The target is a bacterial DUF1579 domain-containing protein.

Target sequence: MSNPRSFIEGLTASGPAAEYADQLMLYGQFVGDWLAETVEFSADGTVTHSQWDIRFDWVLEGRAIQDLWITPVRNGTEVRWSEPGNRYSTTLRVYDPKIDAWHIIWINPPGGYITRQLARKVGDEIIQLADVDASGSLTRWVYRDITRNSFRWCNERSVDQGKSWRLMQEMRAKRQG

Starting minibinder sequence: MSDDRNDMIVPLYVDGKLTTFVVRPADDGNGMKVTATTEQDDGSTTTEDITVAEFFDTVAAAR

The predicted pose of the binder on its target:
């Protein structure tokens, strides 16, 4: 119970908290580095392909997971703040044992995007859900086909109160190293 | 109109009826509660409290 010596030492942790460790592994299973092949489906029918650098790690005494979702993959070339499609984003995922679910905040400084979500395991999938937006649409992000070294991530939107869901974006991630 | 609480609101069709789920902090500070309000055919509404687990089971079943 000592005070951390630095911000980074205080932020990071080497593993899950002992309390609720099994439940914490819902997102803890993703700790490490990933490369994702991504397909995005625009409303006009345009299909865009990209790669994303994705990294998860333990934070806040192992009671939370934080990630980085980065596109384009950084290769030493500077990416301007204003570059269209630039993402250097983070997600903080905080486990709440009172409801066996996760509170999620996603933030992308390029573009100023902030999204609050609630998430829970359902069957073999993880469902993350946002509040209904001003247009009456719903968005969910679902982790599917999860293995030790791969997962599929689906960004889905409903404009009809959940009667149907349109795939907006799909990522197929593979663990690196 | 005040949005101080910033509740999560999720309208879904469940069994052919529109149900609006409101997810908010429990009054006793102990977790979250979900209130499900269903619009009936006669224009009335019914309300029940459900758990977050039950809410997510419903979301998963709503195709």
């Amino acid at each position: 119970m000592s005070n951390p010596r630095s911000f980074i030492e205080g932020l990071t942790a080497s593993g899950p908290a002992a309390e609720y460790a099994d439940q914490l592994m819902l997102y803890g299973q993703f700790v490490g580095d990933w490369l994702a092949e991504t397909v995005e489906f625009s409303a006009d029918g345009t299909v865009t392909h990209s790669q994303w650098d994705i990294r998860f790690d333990w934070v806040l005494e192992g009671r939370a997971i934080q990630d980085l979702w980065i596109t384009p993959v950084r290769n030493g070339t500077e990416v301007r703040w204003s570059e269209p499609g630039n993402r250097y984003s983070t997600t903080l995922r905080v486990y709440d044992p009172k409801i066996d679910a996760w509170h999620i905040i996603w933030i992308n400084p390029p573009g100023g995007y902030i999204t609050r979500q609630l998430a829970r395991k359902v069957g073999d999938e993880i469902i993350q859900l946002a509040d209904v937006d001003a247009s009456g649409s719903l968005t969910r992000w679902v982790y599917r086909d999860i293995t030790r070294n791969s997962f599929r991530w689906c960004n889905e939107r409903s404009v009809d109160q959940g009667k149907s869901w349109r795939l907006m974006q799909e990522m197929r991630a593979k663990r690196q190293g | 109109m005040s949005d101080d609480r910033n509740d999560m609101i999720v309208p879904l069709y469940v069994d052919g009826k529109l149900t609006t789920f409101v997810v908010r902090p429990a009054d006793d500070g102990n977790g979250m509660k979900v209130t499900a309000t269903t619009e009936q055919d006669d224009g009335s509404t019914t309300t029940e409290d459900i758990t977050v687990a039950e809410f997510f089971d419903t979301v998963a079943a709503a195709r």

Every structure and outcome here is computed by a predictive model, and none is a laboratory measurement.

The first variant applies Y13N/N30D/T37E to the starting design, which serves as the baseline, the best design so far. Binder Y13 pairs its backbone with target Q161 and rests against Q161 and K163, binder N30 lies in a loop beside target K98, and binder T37 has no lasting partner. With these mutations, the binder is predicted to bind about as before, and the baseline stays. N13 keeps the backbone pairing but loses side-chain contact with Q161, D30 forms a salt bridge with K98, and E37 stays clear of the target. Gains and losses may cancel.

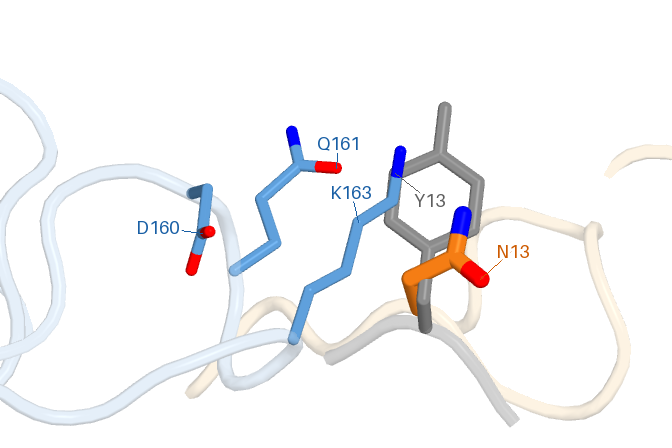
Y13N beside target D160, Q161 and K163, with the old side chain in gray, the new one in orange and target residues in blue. The close-ups each come from a single predicted structure, whose polar contacts are dashed; only those that persist from model to model count as bonds in the text.

P11K/L12R/A60L alters first-strand P11, which touches target V132 and Q161, its neighbor L12, which touches target L138, and helical A60, which touches target V122. Should the binder carry these mutations, its predicted affinity falls sharply. No reliable bound arrangement emerges. Long cationic side chains plausibly suit the nonpolar V132 and L138 poorly, although no mutation can be blamed alone.

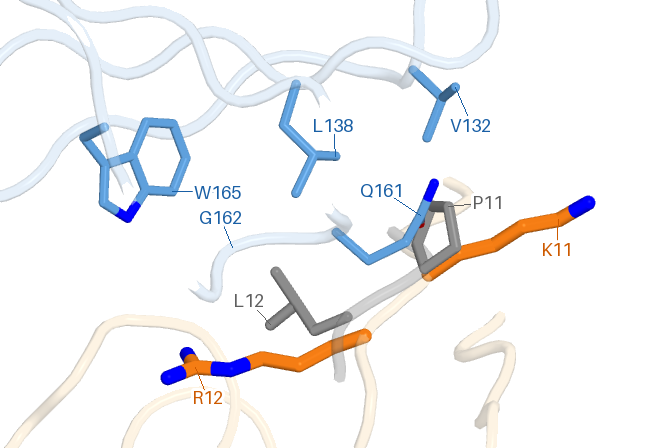
P11K and L12R with target V132, L138, Q161, G162 and W165.

V52T/A53V/A60Q changes the binder's helix, where V52 meets target I99, A53 grazes target R120 and A60 meets target V122. In the model, the combination disfavors complex formation. Yet T52 and Q60 hydrogen-bond to the backbones of I99 and V122, respectively, and V53 settles against R120. These added contacts do not explain the decline, though burying polar groups beside nonpolar residues may cost more than the bonds return.

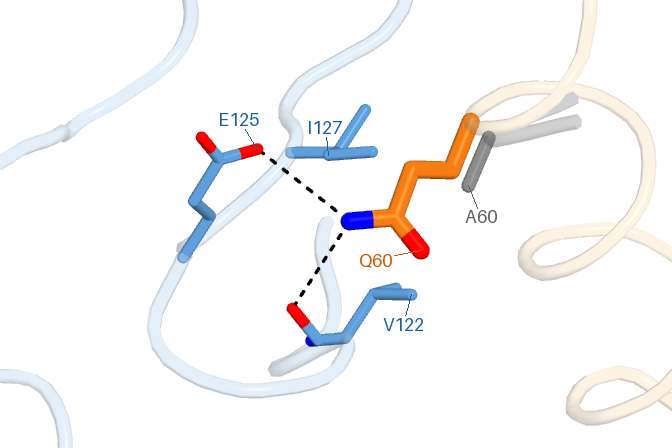
A60Q with target V122, E125 and I127.

A62T lies in the binder's C-terminal loop, where alanine makes a backbone hydrogen bond to target W165. With A62T, the binder is expected to bind more avidly, and this variant becomes the baseline. T62 hydrogen-bonds to target R140 and W165 and nestles against G162. A compact side chain with a hydroxyl probably helps to fasten the tail.

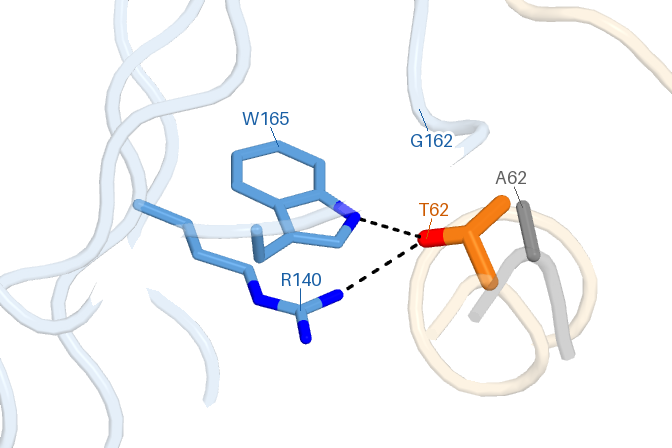
A62T with target R140, G162 and W165.

P11E replaces the binder proline that sits against target V132 and Q161. Should the binder carry P11E, its computed affinity falls. Glutamate only brushes target L138 and Q161 and no longer meets V132. A flexible, charged side chain seems a poor substitute for the compact nonpolar ring.

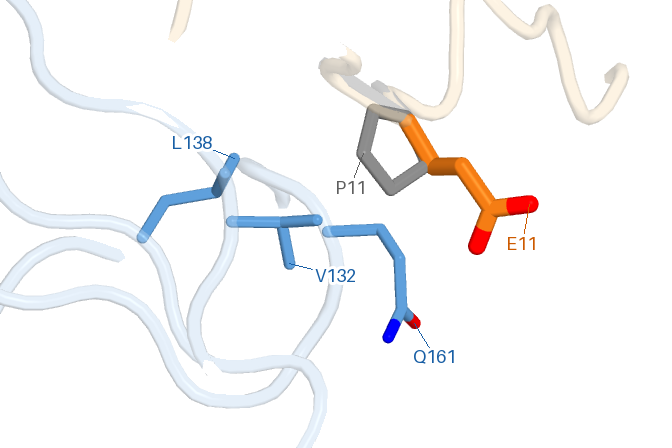
P11E with target V132, L138 and Q161.

P11A puts alanine at the same site, in place of the ring touching target V132 and Q161. The mutation likely disfavors complex formation. A11 hardly reaches target L138 and Q161, and binder I9 also loses side-chain contact with V132. Since an uncharged replacement suffers too, proline's shape or its restraint of the backbone probably matters.

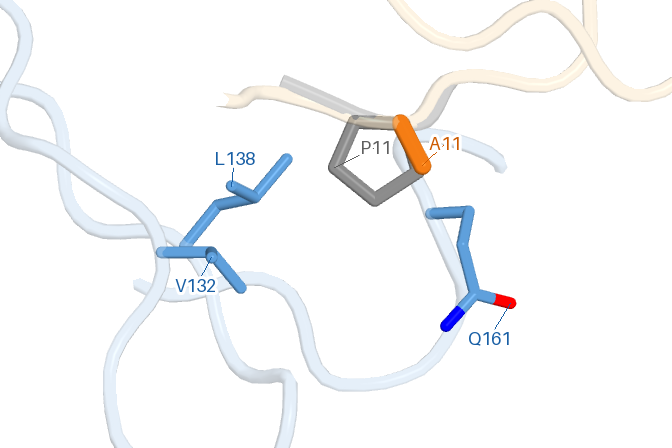
P11A with target V132, L138 and Q161.

In L18F/G31R/F56H, second-strand L18 touches target Q161, loop residue G31 skims target K98 and I99, and helical F56 lies across target L118, A119, R120, V122 and I127. With these mutations, the binder is predicted to bind less avidly. F18 keeps Q161, while R31 finds no stable partner. H56 hydrogen-bonds to the L118 backbone but loses V122, and binder R63 comes near the like-charged target R144. A polar ring on a largely hydrophobic patch is one possible cause among several.

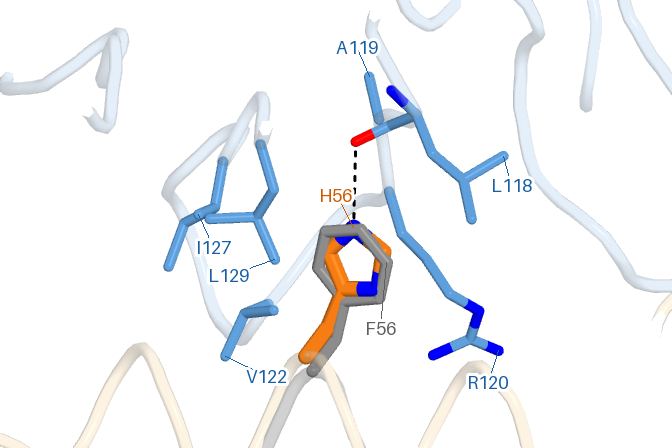
F56H with target L118, A119, R120, V122, I127 and L129.

L12S changes the first-strand leucine that leans on target L138. Should the binder carry L12S, its modelled affinity drops. Serine leaves L138 and only grazes target Q161 and G162, while binder V10 and V59 lose target L129. The leucine appears to support a hydrophobic cluster extending beyond its own contact.

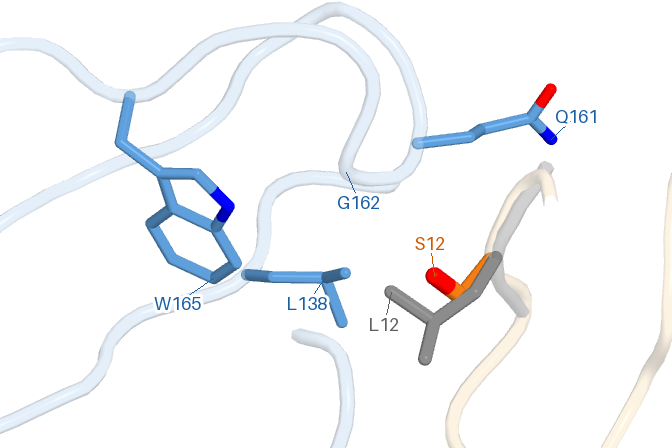
L12S with target L138, Q161, G162 and W165.

M32K sits in the binder's third strand, where methionine contacts target I99 in the baseline. The mutation likely leaves complex formation unaffected and is not retained. K32 touches target I99 and H103, so the site appears undemanding, perhaps exposed enough to leave the charge in water.

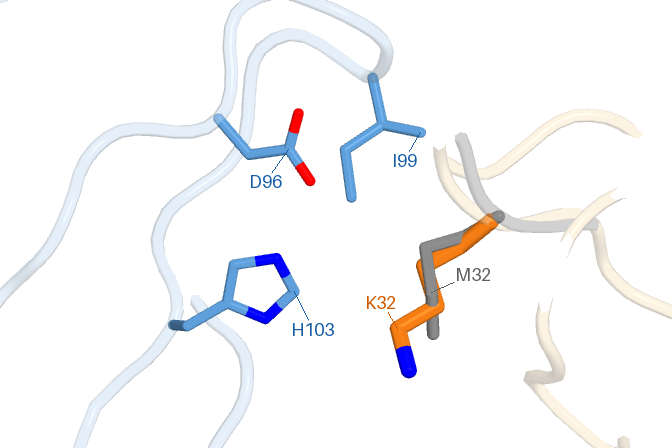
M32K with target D96, I99 and H103.

F56L exchanges the binder's aromatic ring over target L118, A119, R120, V122 and I127 for an aliphatic side chain. With F56L, the binder is expected to bind less avidly. Leucine keeps L118 through R120 and touches L129, but loses V122 and I127. A new salt bridge from binder D57 to target R120 does not compensate. Hydrophobicity alone seems insufficient without the breadth of the phenyl ring.

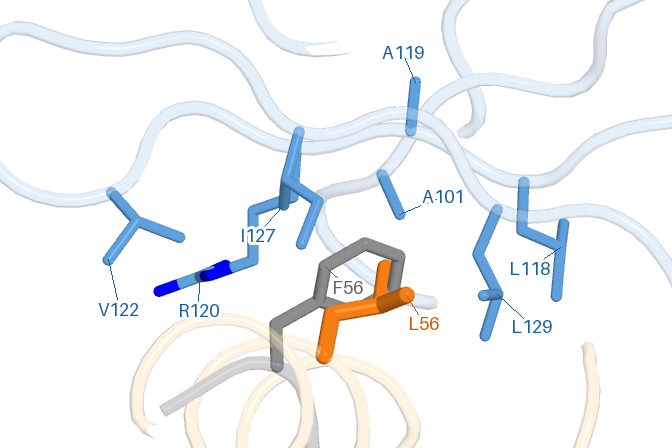
F56L with target A101, L118, A119, R120, V122, I127 and L129.

R5D/I9R/F55L spans the binder's N-terminal loop, first strand and helix. R5 has no persistent target contact, I9 bonds through its backbone to target D131 and V132 and also leans on V132, and F55 touches target L129. Should the binder carry these mutations, its predicted affinity rises, making this the new baseline, with T62 still in place. D5 remains unengaged, R9 keeps the backbone bonds without the side-chain contact, and L55 still meets L129. Binder M8 now reaches L129 as V10 leaves it, and binder P11 and A53 gain target L138 and R120, respectively. Better packing around L129 may contribute, but no mutation is tested alone.

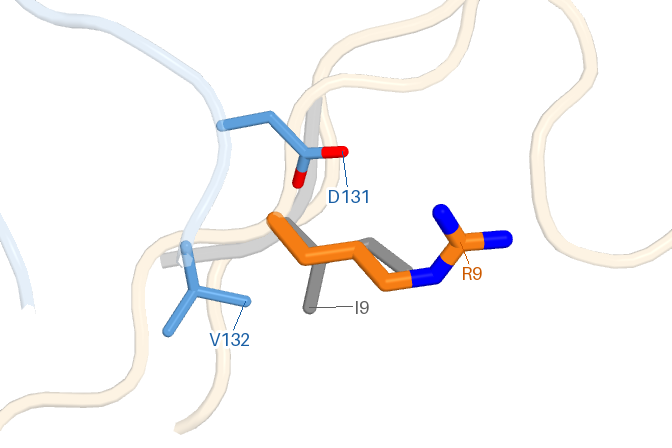
I9R with target D131 and V132.

M8I/P11Q/F56N replaces binder M8, which spans target Q117, L118 and L129 through D131, along with P11, against target V132, L138 and Q161, and F56, over the patch around target L118 and I127. The combination is predicted to strongly disfavor complex formation. The model cannot place the binder with confidence. Disturbing these nonpolar anchors together probably leaves too little to hold it.

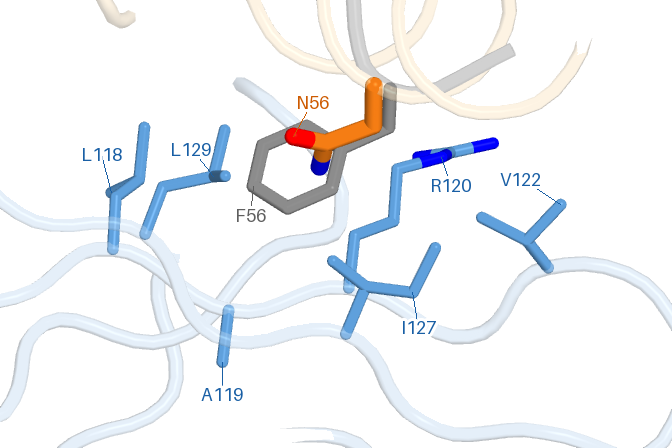
F56N, overlaid on the baseline's pose, with target L118, A119, R120, V122, I127 and L129.

Y13W/F56Y/T62W enlarges binder Y13, beside target Q161 and K163, binder F56, on its hydrophobic patch, and binder T62, bonded to target R140 and W165. With these mutations, the binder is predicted to bind far less avidly. W13 adds a hydrogen bond to Q161, and Y56 adds one to the target L118 backbone. W62, however, loses W165 and holds R140 only through its backbone, and binder M8, P11 and L12 all shed contacts. The added bulk may shift the first strand, though the contacts do not fully explain so large a decline.

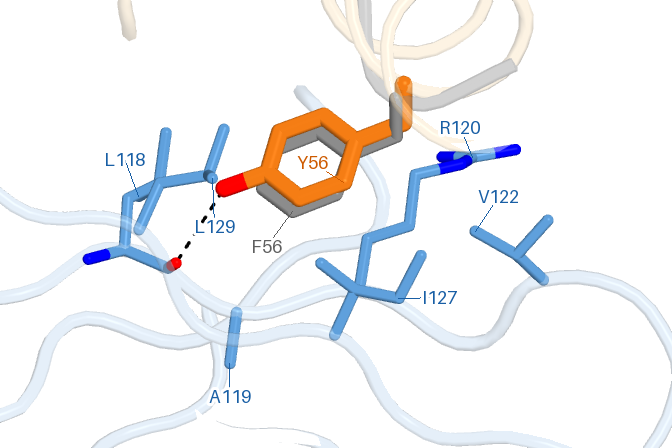
F56Y with target L118, A119, R120, V122, I127 and L129.

T62W alone replaces the binder threonine that bonds to target R140 and W165. Should the binder carry T62W, its computed affinity falls. Tryptophan still lies against target G162 but loses the hydrogen bonds, suggesting that a small polar group suits this site. The decline is milder than in the preceding variant, so Y13W, F56Y or both probably add to that one.

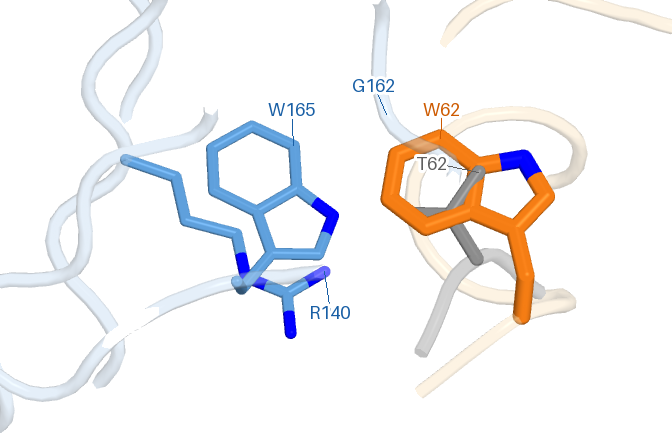
T62W with target R140, G162 and W165.

M8H changes the first-strand methionine lying along target Q117, L118, L129, A130 and D131. The mutation likely disfavors complex formation. Histidine keeps these partners except L129, which binder L55 also loses, while binder F56 loses target V122. Although binder V10 regains L129, a rigid polar ring probably fills this space less well than flexible methionine.

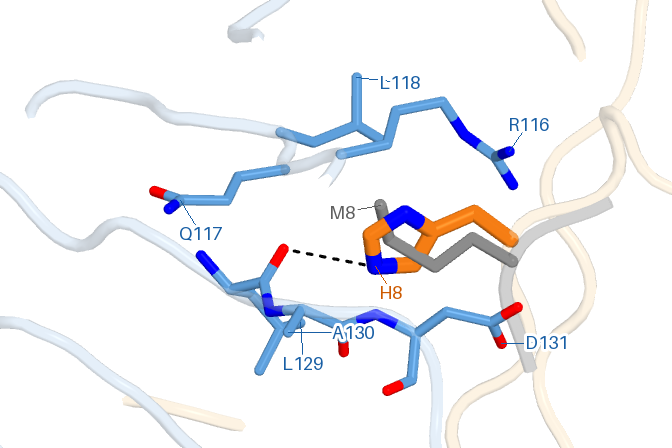
M8H with target R116, Q117, L118, L129, A130 and D131.

M32I replaces the binder methionine that now touches target I99 and H103. With M32I, the binder may well bind just as before, according to the model, and the baseline stands. Isoleucine keeps I99 and trades H103 for L118, again suggesting a tolerant position.

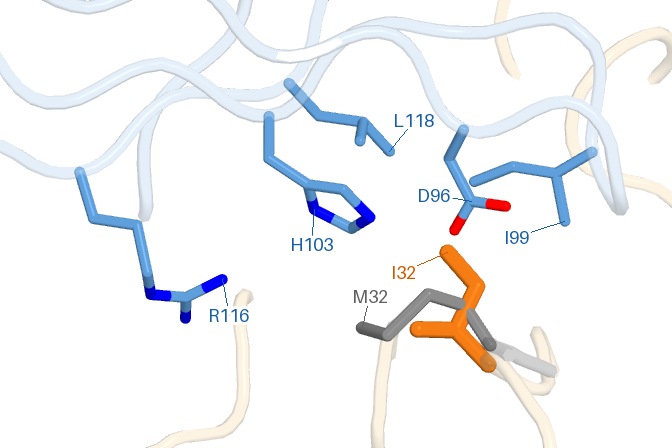
M32I with target D96, I99, H103, R116 and L118.

D7N/M32G/A53K alters binder D7, a loop residue skimming target D131, M32, against target I99 and H103, and A53, against target R120. Should the binder carry these mutations, its predicted affinity holds about steady, and the baseline is kept. N7 still skims D131, K53 still meets R120, and G32 scarcely reaches I99. Unless the other mutations mask a loss, the side chain at position 32 contributes little.

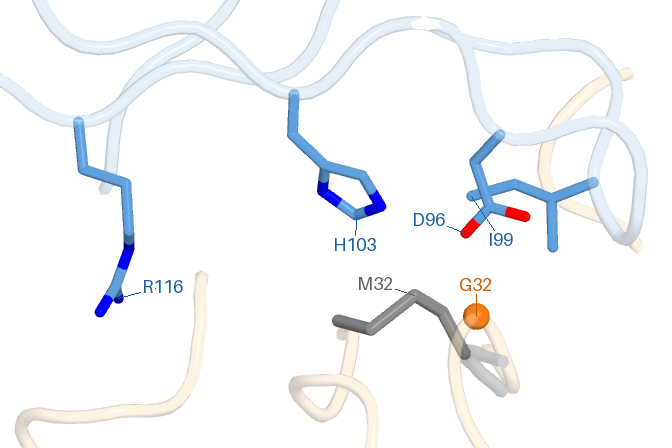
M32G with target D96, I99, H103 and R116.

The best design overall carries R5D/I9R/F55L/A62T. It is predicted to bind far better than the starting design, with a confidently modelled interface.

Final minibinder sequence: MSDDDNDMRVPLYVDGKLTTFVVRPADDGNGMKVTATTEQDDGSTTTEDITVAELFDTVAATR

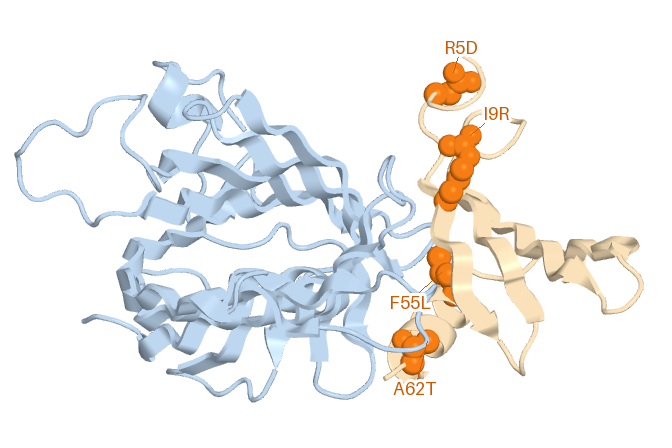
The final complex, with the target in pale blue, the binder in pale orange and side chains that differ from the start as orange spheres.

The predictions favor a binder that covers the target's hydrophobic strand surface with well-fitted nonpolar side chains. On the binder's first strand, this means flexible methionine at position 8 near target L118 and L129, proline at 11 against target V132, L138 and Q161, and leucine at 12 against L138. Binder positions 9 and 13 supply backbone hydrogen bonds to target V132 and Q161, which survive changes of side chain. On the helix, the predictions favor phenylalanine at 56, reaching from target L118 to V122 and I127, with nonpolar residues at 55 and 59 beside target L129. In the tail, they favor a small hydrogen-bonding residue, threonine, at 62 beside target R140 and W165. Binder position 32 accepts varied chemistry.

The changes to avoid are polar or charged replacements at binder positions 8, 11 and 12, smaller side chains at 11 and 56, and a bulky aromatic at 62. Extra hydrogen bonds or salt bridges elsewhere do not make up, in these predictions, for disturbing the nonpolar fit.